Side-chain changes in a minibinder against WDR24

The target was the GATOR2 complex protein WDR24, possibly just one domain of it: MAKAATAPTGGGTMFCSLDAPVNAISMCRDGDQVAVAGRNIFKIYGIEENGLTERCNLRCGRKPSLSLSCSDVAWHPLDEALLATAATNGAVVTWNLGKASRNKQEQLYMEHKRTVNRVAFHPAEIALLLSGSQDGFMKCFDLRRKESVCTFSGRRAETQPLPPP

The starting binder was this 81-residue design: MLTAISRKRGKVTAVGVDESGMLVVLLFSPSDILRIKAASEEEIEEFLDAVDEQLKEFGMSAEERREFRRELRRDIDELRR

Here is the predicted structure of the unmutated complex.
């Protein structure tokens, strides 16, 4: 049950029980929404002074569209409608919250051969999305194109702390 | 525990998810941020104690509160740099 609780000292504190384990979280730049993603959960919560509100459930329905177990989620640094997820099946998926359809999925990149552990938007190049996978590769996607524009190999792609430049 | 922080126009939102699946959100107003930046180390510790008491009242375990406190202190230190 989602429930808001505001502390009178030290700012507002809010709590909400989630209904599945979470692998990653990401907040939009304005800090008024948080995405939670995991194997069986992908939801967007609105953060307001009076509470947390579930704004979107991207795994809702009796048959999820193409969304799979999420290892990571990232919110676009400038476009608050745009998110990316890293999936255990090798997918890198982008989502547009502004779409009218119940399926907010916008782009699907199926180039990695194993679990994608990380996704991150480039902080300065607004169309670039980076991914790292258990398949030993990192990829750069240009959101304006249908496939990756760069692929890097070398060191282990397992859970590196920061994306390389 | 998973954490994230967002910063916009003098507001800060700190979010954590504990191992039990509890989503915890702290919202800092622009005036809260100014007080944090100007605060003494003693005042920061008092603030952290108050947050810990609120989390305790909501049923968060002592271990999870210690982890949340460490992450929150790190974020506060970063704000004050």
């Amino acid at each position: 049950m989602a429930k808001a609780a505001t502390a009178p000292t030290g700012g507002g504190t809010m709590f909400c029980s989630l209904d599945a384990p979470v692998n990653a979280i990401s907040m939009c730049r304005d800090g008024d929404q948080v995405a939670v993603a995991g194997r069986n959960i992908f939801k967007i919560y609105g953060i307001e002074e009076n509470g947390l509100t579930e704004r979107c459930n991207l795994r809702c329905g009796r048959k999820p569209s193409l969304s799979l177990s999420c290892s990571d989620v990232a919110w676009h640094p400038l476009d608050e409608a745009l998110l990316a997820t890293a999936a255990t099946n090798g997918a890198v998926v982008t989502w547009n919250l502004g779409k009218a359809s119940r399926n907010k999925q916008e782009q699907l990149y199926m180039e990695h051969k194993r679990t994608v552990n990380r996704v991150a938007f480039h902080p300065a190049e607004i169309a670039l999305l980076l991914s790292g996978s258990q398949d030993g590769f990192m990829k750069c996607f240009d959101l304006r194109r249908k496939e990756s524009v760069c692929t890097f190999s070398g060191r282990r792609a397992e859970t590196q702390p920061l994306p390389p430049p | 525990m998973l954490t994230a922080i967002s910063r916009k126009r003098g507001k800060v939102t700190a979010v954590g998810v504990d191992e039990s699946g509890m989503l915890v959100v702290l919202l800092f107003s622009p005036s809260d941020i100014l007080r944090i930046k100007a605060a003494s180390e003693e005042e920061i510790e008092e603030f952290l104690d108050a947050v810990d008491e609120q989390l305790k009242e909501f049923g968060m375990s002592a271990e999870e509160r210690r982890e949340f406190r460490r992450e929150l202190r790190r974020d506060i230190d970063e704000l004050r740099r």

The site consisted mostly of target strands. Binder strand 3 paired backbone to backbone with the target from G12 to L18, while strands 1 and 2 covered a hydrophobic surface around target I25 and M27 and reached the loop carrying R29 and D30. Binder helix 2 lay against target T13 and F15. All structures and binding effects here were computed, not measured.

The first mutant carried A50->V, and its predicted effect was to leave binding about as it was. Binder A50, in helix 2, had no lasting contact with the target. The valine version could not be placed reliably, so there was no structural explanation to offer. The starting sequence remained the working design.

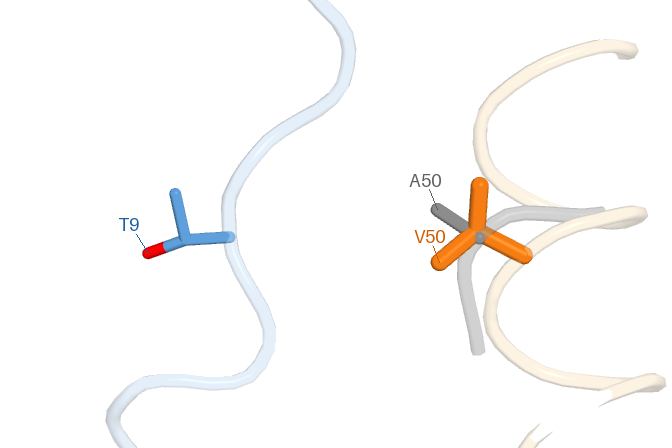
Binder A50->V near target T9, with the old side chain in gray, the new one in orange and the target in blue. Dashes in these pictures mark polar contacts in a single prediction; the text goes by what most predictions agree on, which may be fewer bonds.

Given K8->R, the binder was expected to bind better. The lysine on strand 1 had rested against target D30, and arginine kept that contact while adding a salt bridge. Its guanidinium group can meet a carboxylate with paired hydrogen bonds, which probably outweighed binder V17 losing touch with target L18. This became the working design.

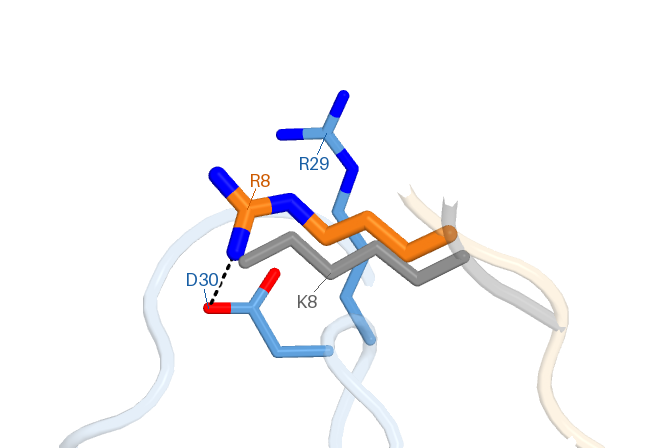
Binder K8->R beside target R29 and D30.

Relative to the working design, I5->P, S6->V and L26->V made the modelled interaction far weaker. Binder I5 had only grazed target M27, binder S6 had touched M27 and hydrogen-bonded to the backbone of target R29 and G31, and binder L26 had leaned on target T13. No trustworthy binding geometry emerged for the mutant. Proline lacks a backbone NH and fits strands poorly, making it a plausible culprit, but the changes were not separated. The set was dropped.

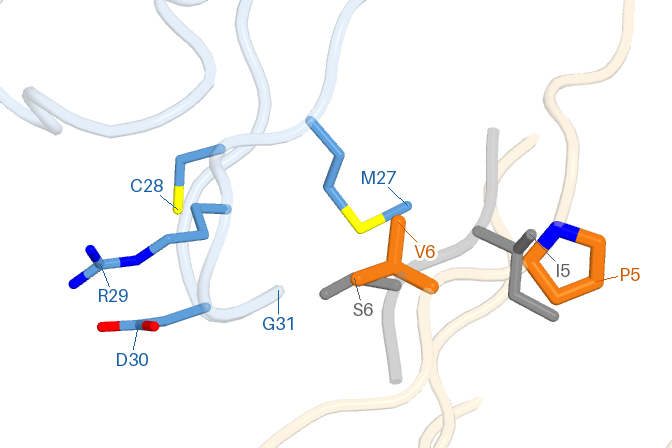
Binder S6->V and I5->P with the target stretch from M27 to G31.

Introducing T13->M, V25->T and F58->Y lowered predicted binding sharply. Binder T13 had sat against target M27 and I47 and hydrogen-bonded to the G31 backbone. Binder V25 had nestled among target M14, I47 and L52, and binder F58 had met target F15. The mutant's placement was uncertain, though methionine would remove a hydroxyl near the target backbone and threonine would bring one into a greasy patch. Either might have been costly, and tyrosine's share was unknown. None was kept.

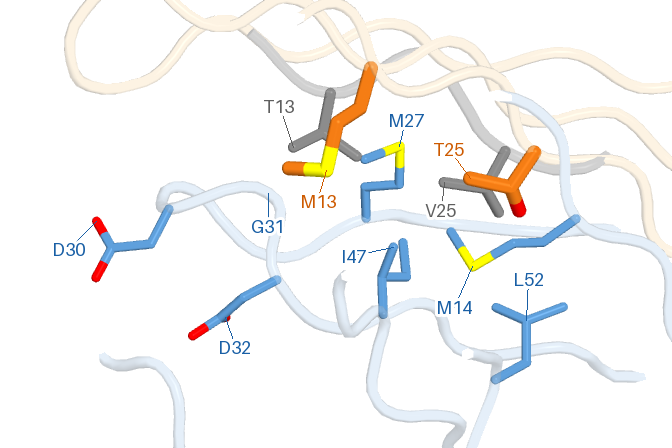
Binder V25->T and T13->M among target residues including M14, M27, G31, I47 and L52.

The L27->N change hurt binding in the prediction. On strand 3, binder L27 had made a backbone hydrogen bond with target G12 and lain against M14 and E49. Asparagine is similar in size but polar and less suited to strands, so it may have loosened this end of the pairing, although no dependable model of the complex showed that. Leucine stayed.

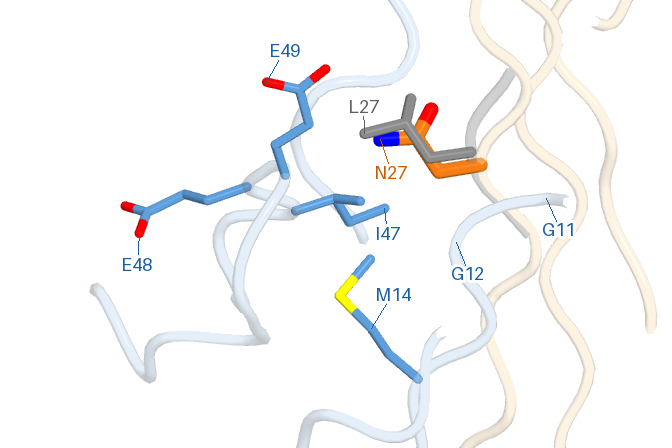
Binder L27->N with target G12, M14, I47, E49 and their neighbors.

When F47->Y was evaluated, the computed call was favorable. Neither ring at this helix 2 position held a steady contact with the target. Elsewhere, binder V17 regained target L18 and let go of I25, an exchange that did not really explain the gain. Y47 joined the working design.

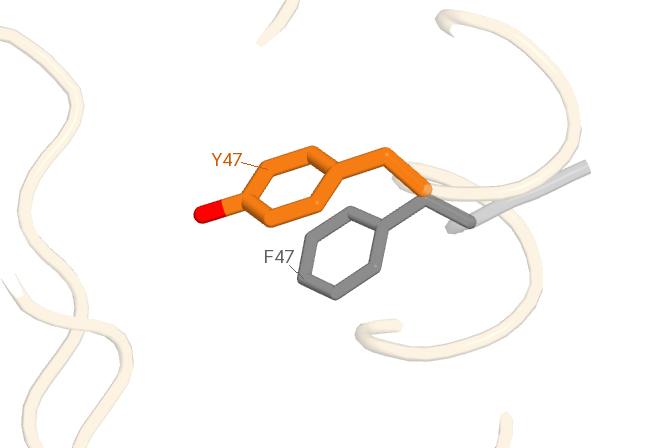
Binder F47->Y, with the old binder laid onto the new pose and no target residue near enough to draw.

What F58->H did to predicted binding was strengthen it. In the working design, binder F58 no longer touched target F15 consistently, whereas histidine settled against it. The smaller, more polar ring may have suited this edge of the hydrophobic patch. Binder L27 also picked up target I47, and H58 was carried forward.

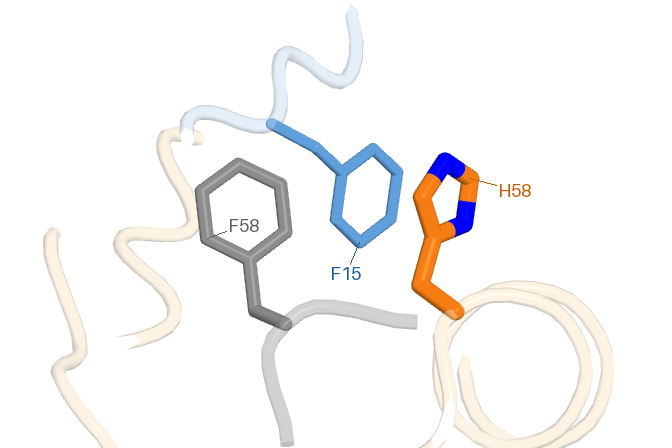
Binder F58->H beside target F15, with the old binder laid onto the new pose.

With R81->A, the binder was expected to bind much as before. This was its C-terminal residue, and neither arginine nor alanine engaged the target, so there was presumably little to gain or lose. The working design kept R81.

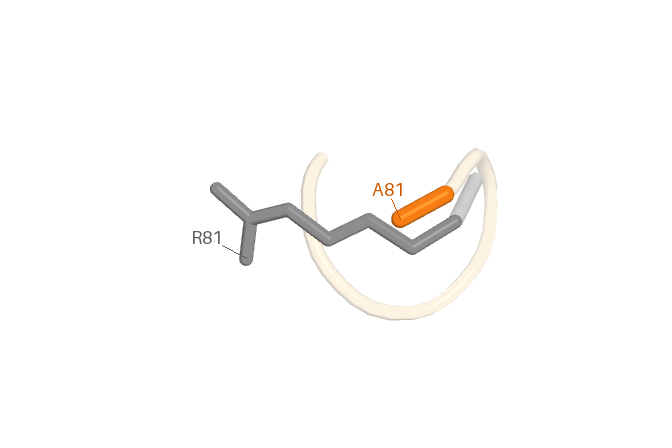
Binder R81->A, with no target residue close enough to show.

Compared with the working design, A4->I, L26->V and E43->G made the computed interaction stronger. Binder A4 had been reaching only target I25, while isoleucine spanned I25, S26 and M27. Binder V26 still met target T13, and position 43 in helix 2 stayed out of contact. Binder R8 gained a hydrogen bond to the target R29 backbone, but binder L27 lost its hold on target G12, M14 and I47. Fuller hydrophobic coverage by a strand-friendly isoleucine was an appealing explanation, though no mutant isolated it. All three changes were kept.

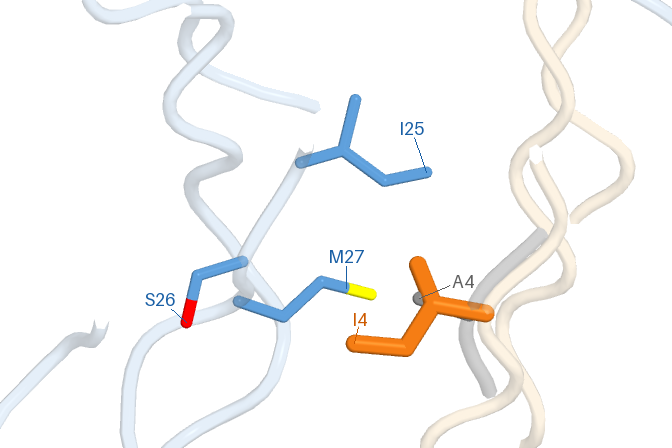
Binder A4->I with target I25, S26 and M27.

Introducing L2->F greatly lowered modelled binding. Binder L2 had fitted along target V22, N23, A24 and I25, but phenylalanine merely brushed I25. The spot apparently needed leucine's shape, and a larger, rigid ring was no substitute despite being hydrophobic. Binder L27 recovered target G12 and M14 without making up the loss, and L2 was retained.

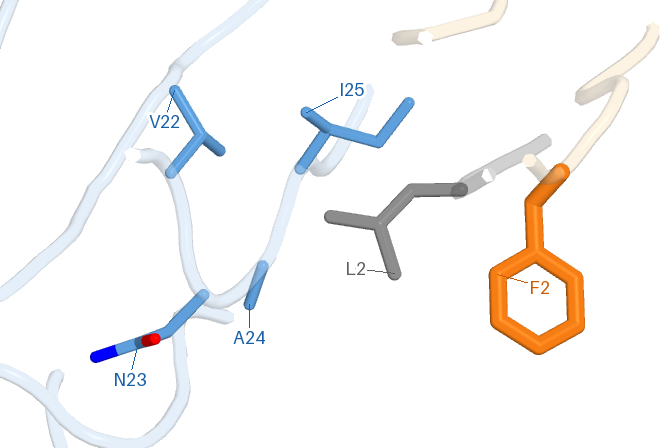
Binder L2->F with target V22, N23, A24 and I25.

Together, R8->L, V17->T and G21->K hurt predicted binding badly. Leucine gave up the contacts that binder R8 had made with target R29 and D30. Binder V17 had rested on target V22, while threonine only skimmed target P21. Binder K21 preserved glycine's backbone bond to target L18 and added contacts with L18, D19 and A20. The binder also shifted, bringing its V12 onto target I25, M27 and V34 and pulling its L2 off target V22, N23 and A24. The new contacts seemed a poor trade for the old anchors, whichever change drove the shift. The mutant was discarded.

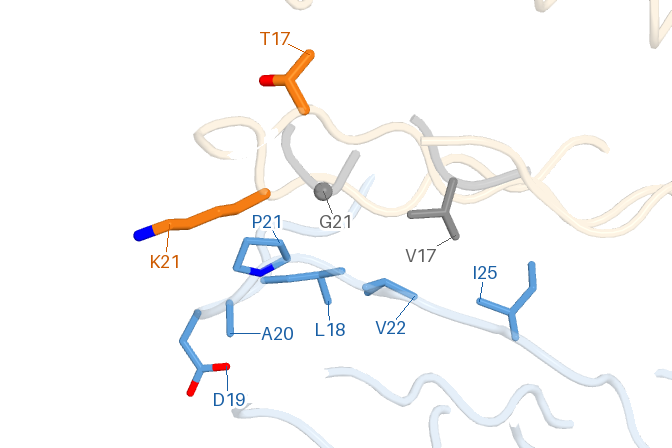
Binder G21->K and V17->T with target L18 through V22, and I25.

The computed verdict on S6->V with A50->I was favorable. Binder V6 lay against target M27 as serine had, offering a less polar partner for the methionine. Binder I50 just reached target G10, where alanine had made no steady contact. Binder D32 and A39 also gained target P8 and A7, respectively. Credit could not be divided, but the result showed that S6->V was tolerable here, adding to the suspicion of proline in the earlier mutant. Both changes entered the working design.

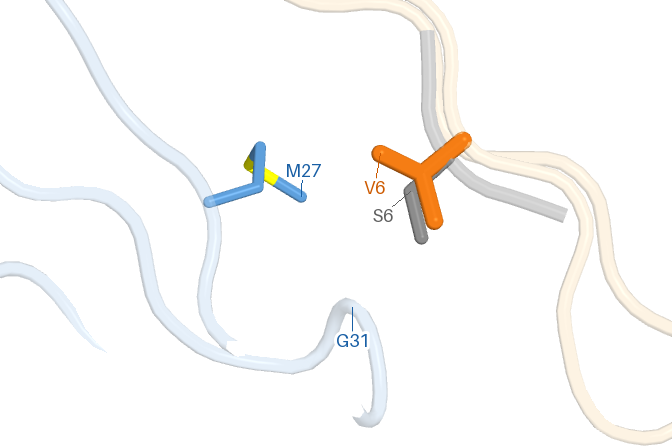
Binder S6->V with target M27 and G31.

The predicted effect of R9->P, V24->T and Q54->M was to weaken binding severely. Binder R9, in a loop, had been near the like-charged target R29, and proline made no lasting contact. Binder T24 still touched target F15, as valine had. Binder M54 lost glutamine's hydrogen bonds to target G10 and T13 but lay against T13 and F15. Although binder V15, V17 and L27 gained contacts, strand 1 suffered: its L2 lost target V22 and I25, and its I4 lost target M27. Proline may have disturbed that strand, or threonine may have been too polar beside target F15. The set was not adopted.

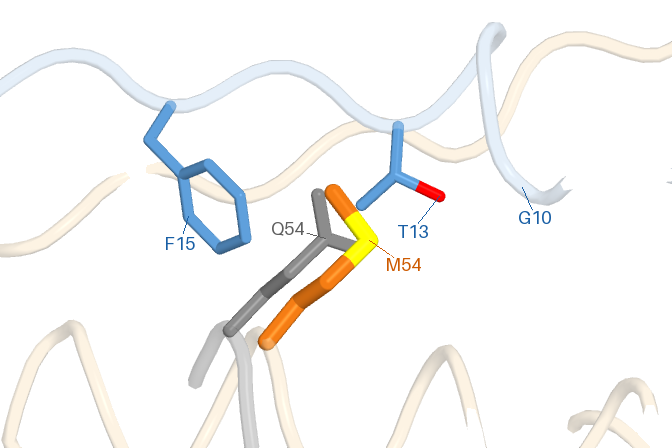
Binder Q54->M with target G10, T13 and F15.

Given V15->A, Q54->M and L55->M, the binder was predicted to bind better. Binder V15 had pressed on target M27, while alanine only lightly touched I25, M27 and V34. Binder M54 exchanged hydrogen bonds for packing across target G10, T13 and F15, and binder M55 kept leucine's contact with F15. Binder V6 and T13 also settled against target G31, and binder V17 regained target L18. Flexible methionines may have fitted around the ring while alanine let the strands sit closer. All three were kept, and the result suggested that Q54->M alone had not caused the previous drop.

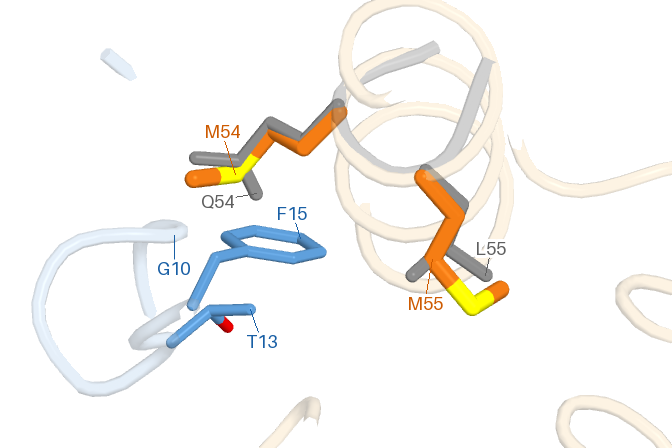
Binder Q54->M and L55->M with target G10, T13 and F15.

Relative to the working design, T3->S made the modelled interaction neither clearly stronger nor weaker. Both side chains at this strand 1 position only grazed target I25, so threonine's extra methyl group probably contributed little. Binder T3 stayed.

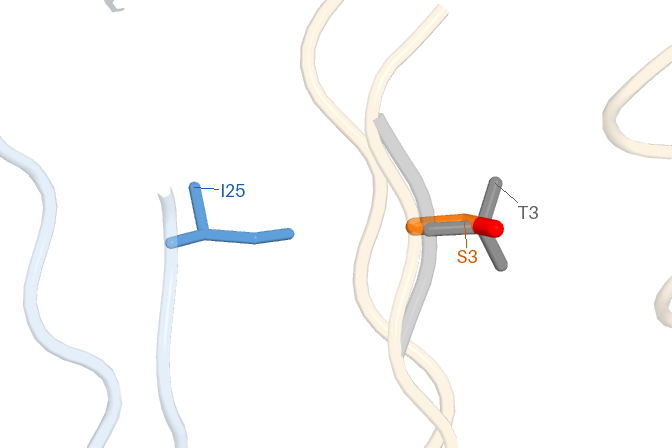
Binder T3->S beside target I25.

The best design overall therefore combined A4->I, S6->V, K8->R, V15->A, L26->V, E43->G, F47->Y, A50->I, Q54->M, L55->M and F58->H. It was predicted to bind far better than the start, with a confidently modelled interface.

Its sequence was: MLTIIVRRRGKVTAAGVDESGMLVVVLFSPSDILRIKAASEEGIEEYLDIVDEMMKEHGMSAEERREFRRELRRDIDELRR

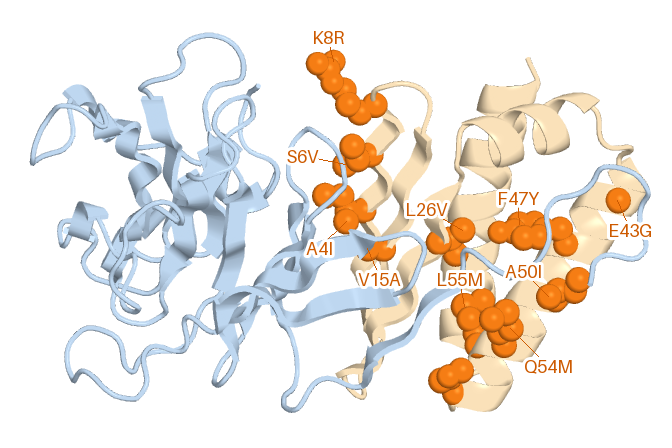
The whole final complex, with the target in pale blue, the binder in pale orange and side chains that differ from the start as orange spheres.

For this target, the predictions favored a binder whose strand 3 paired with the target backbone from G12 to L18 and stayed hydrophobic at L23, V25 and L27. Along target V22 to M27, they favored aliphatic side chains on binder strand 1: leucine at 2 and, as parts of combined changes, isoleucine at 4 and valine at 6. At the target's charged loop, they preferred arginine at binder position 8 facing target D30, with binder T13 hydrogen-bonded to target G31. Around target F15, the best model placed binder V24, methionines at 54 and 55, and histidine at 58. Tyrosine at binder 47 also helped, and ended up against target P8.

The predictions argued directly against phenylalanine at binder position 2 and asparagine at 27. Less certainly, since those changes came in groups, they also disfavored proline in or just after strand 1, leucine at 8, methionine at 13, lysine at 21, and threonine in place of the binder's valines at 17, 24 and 25.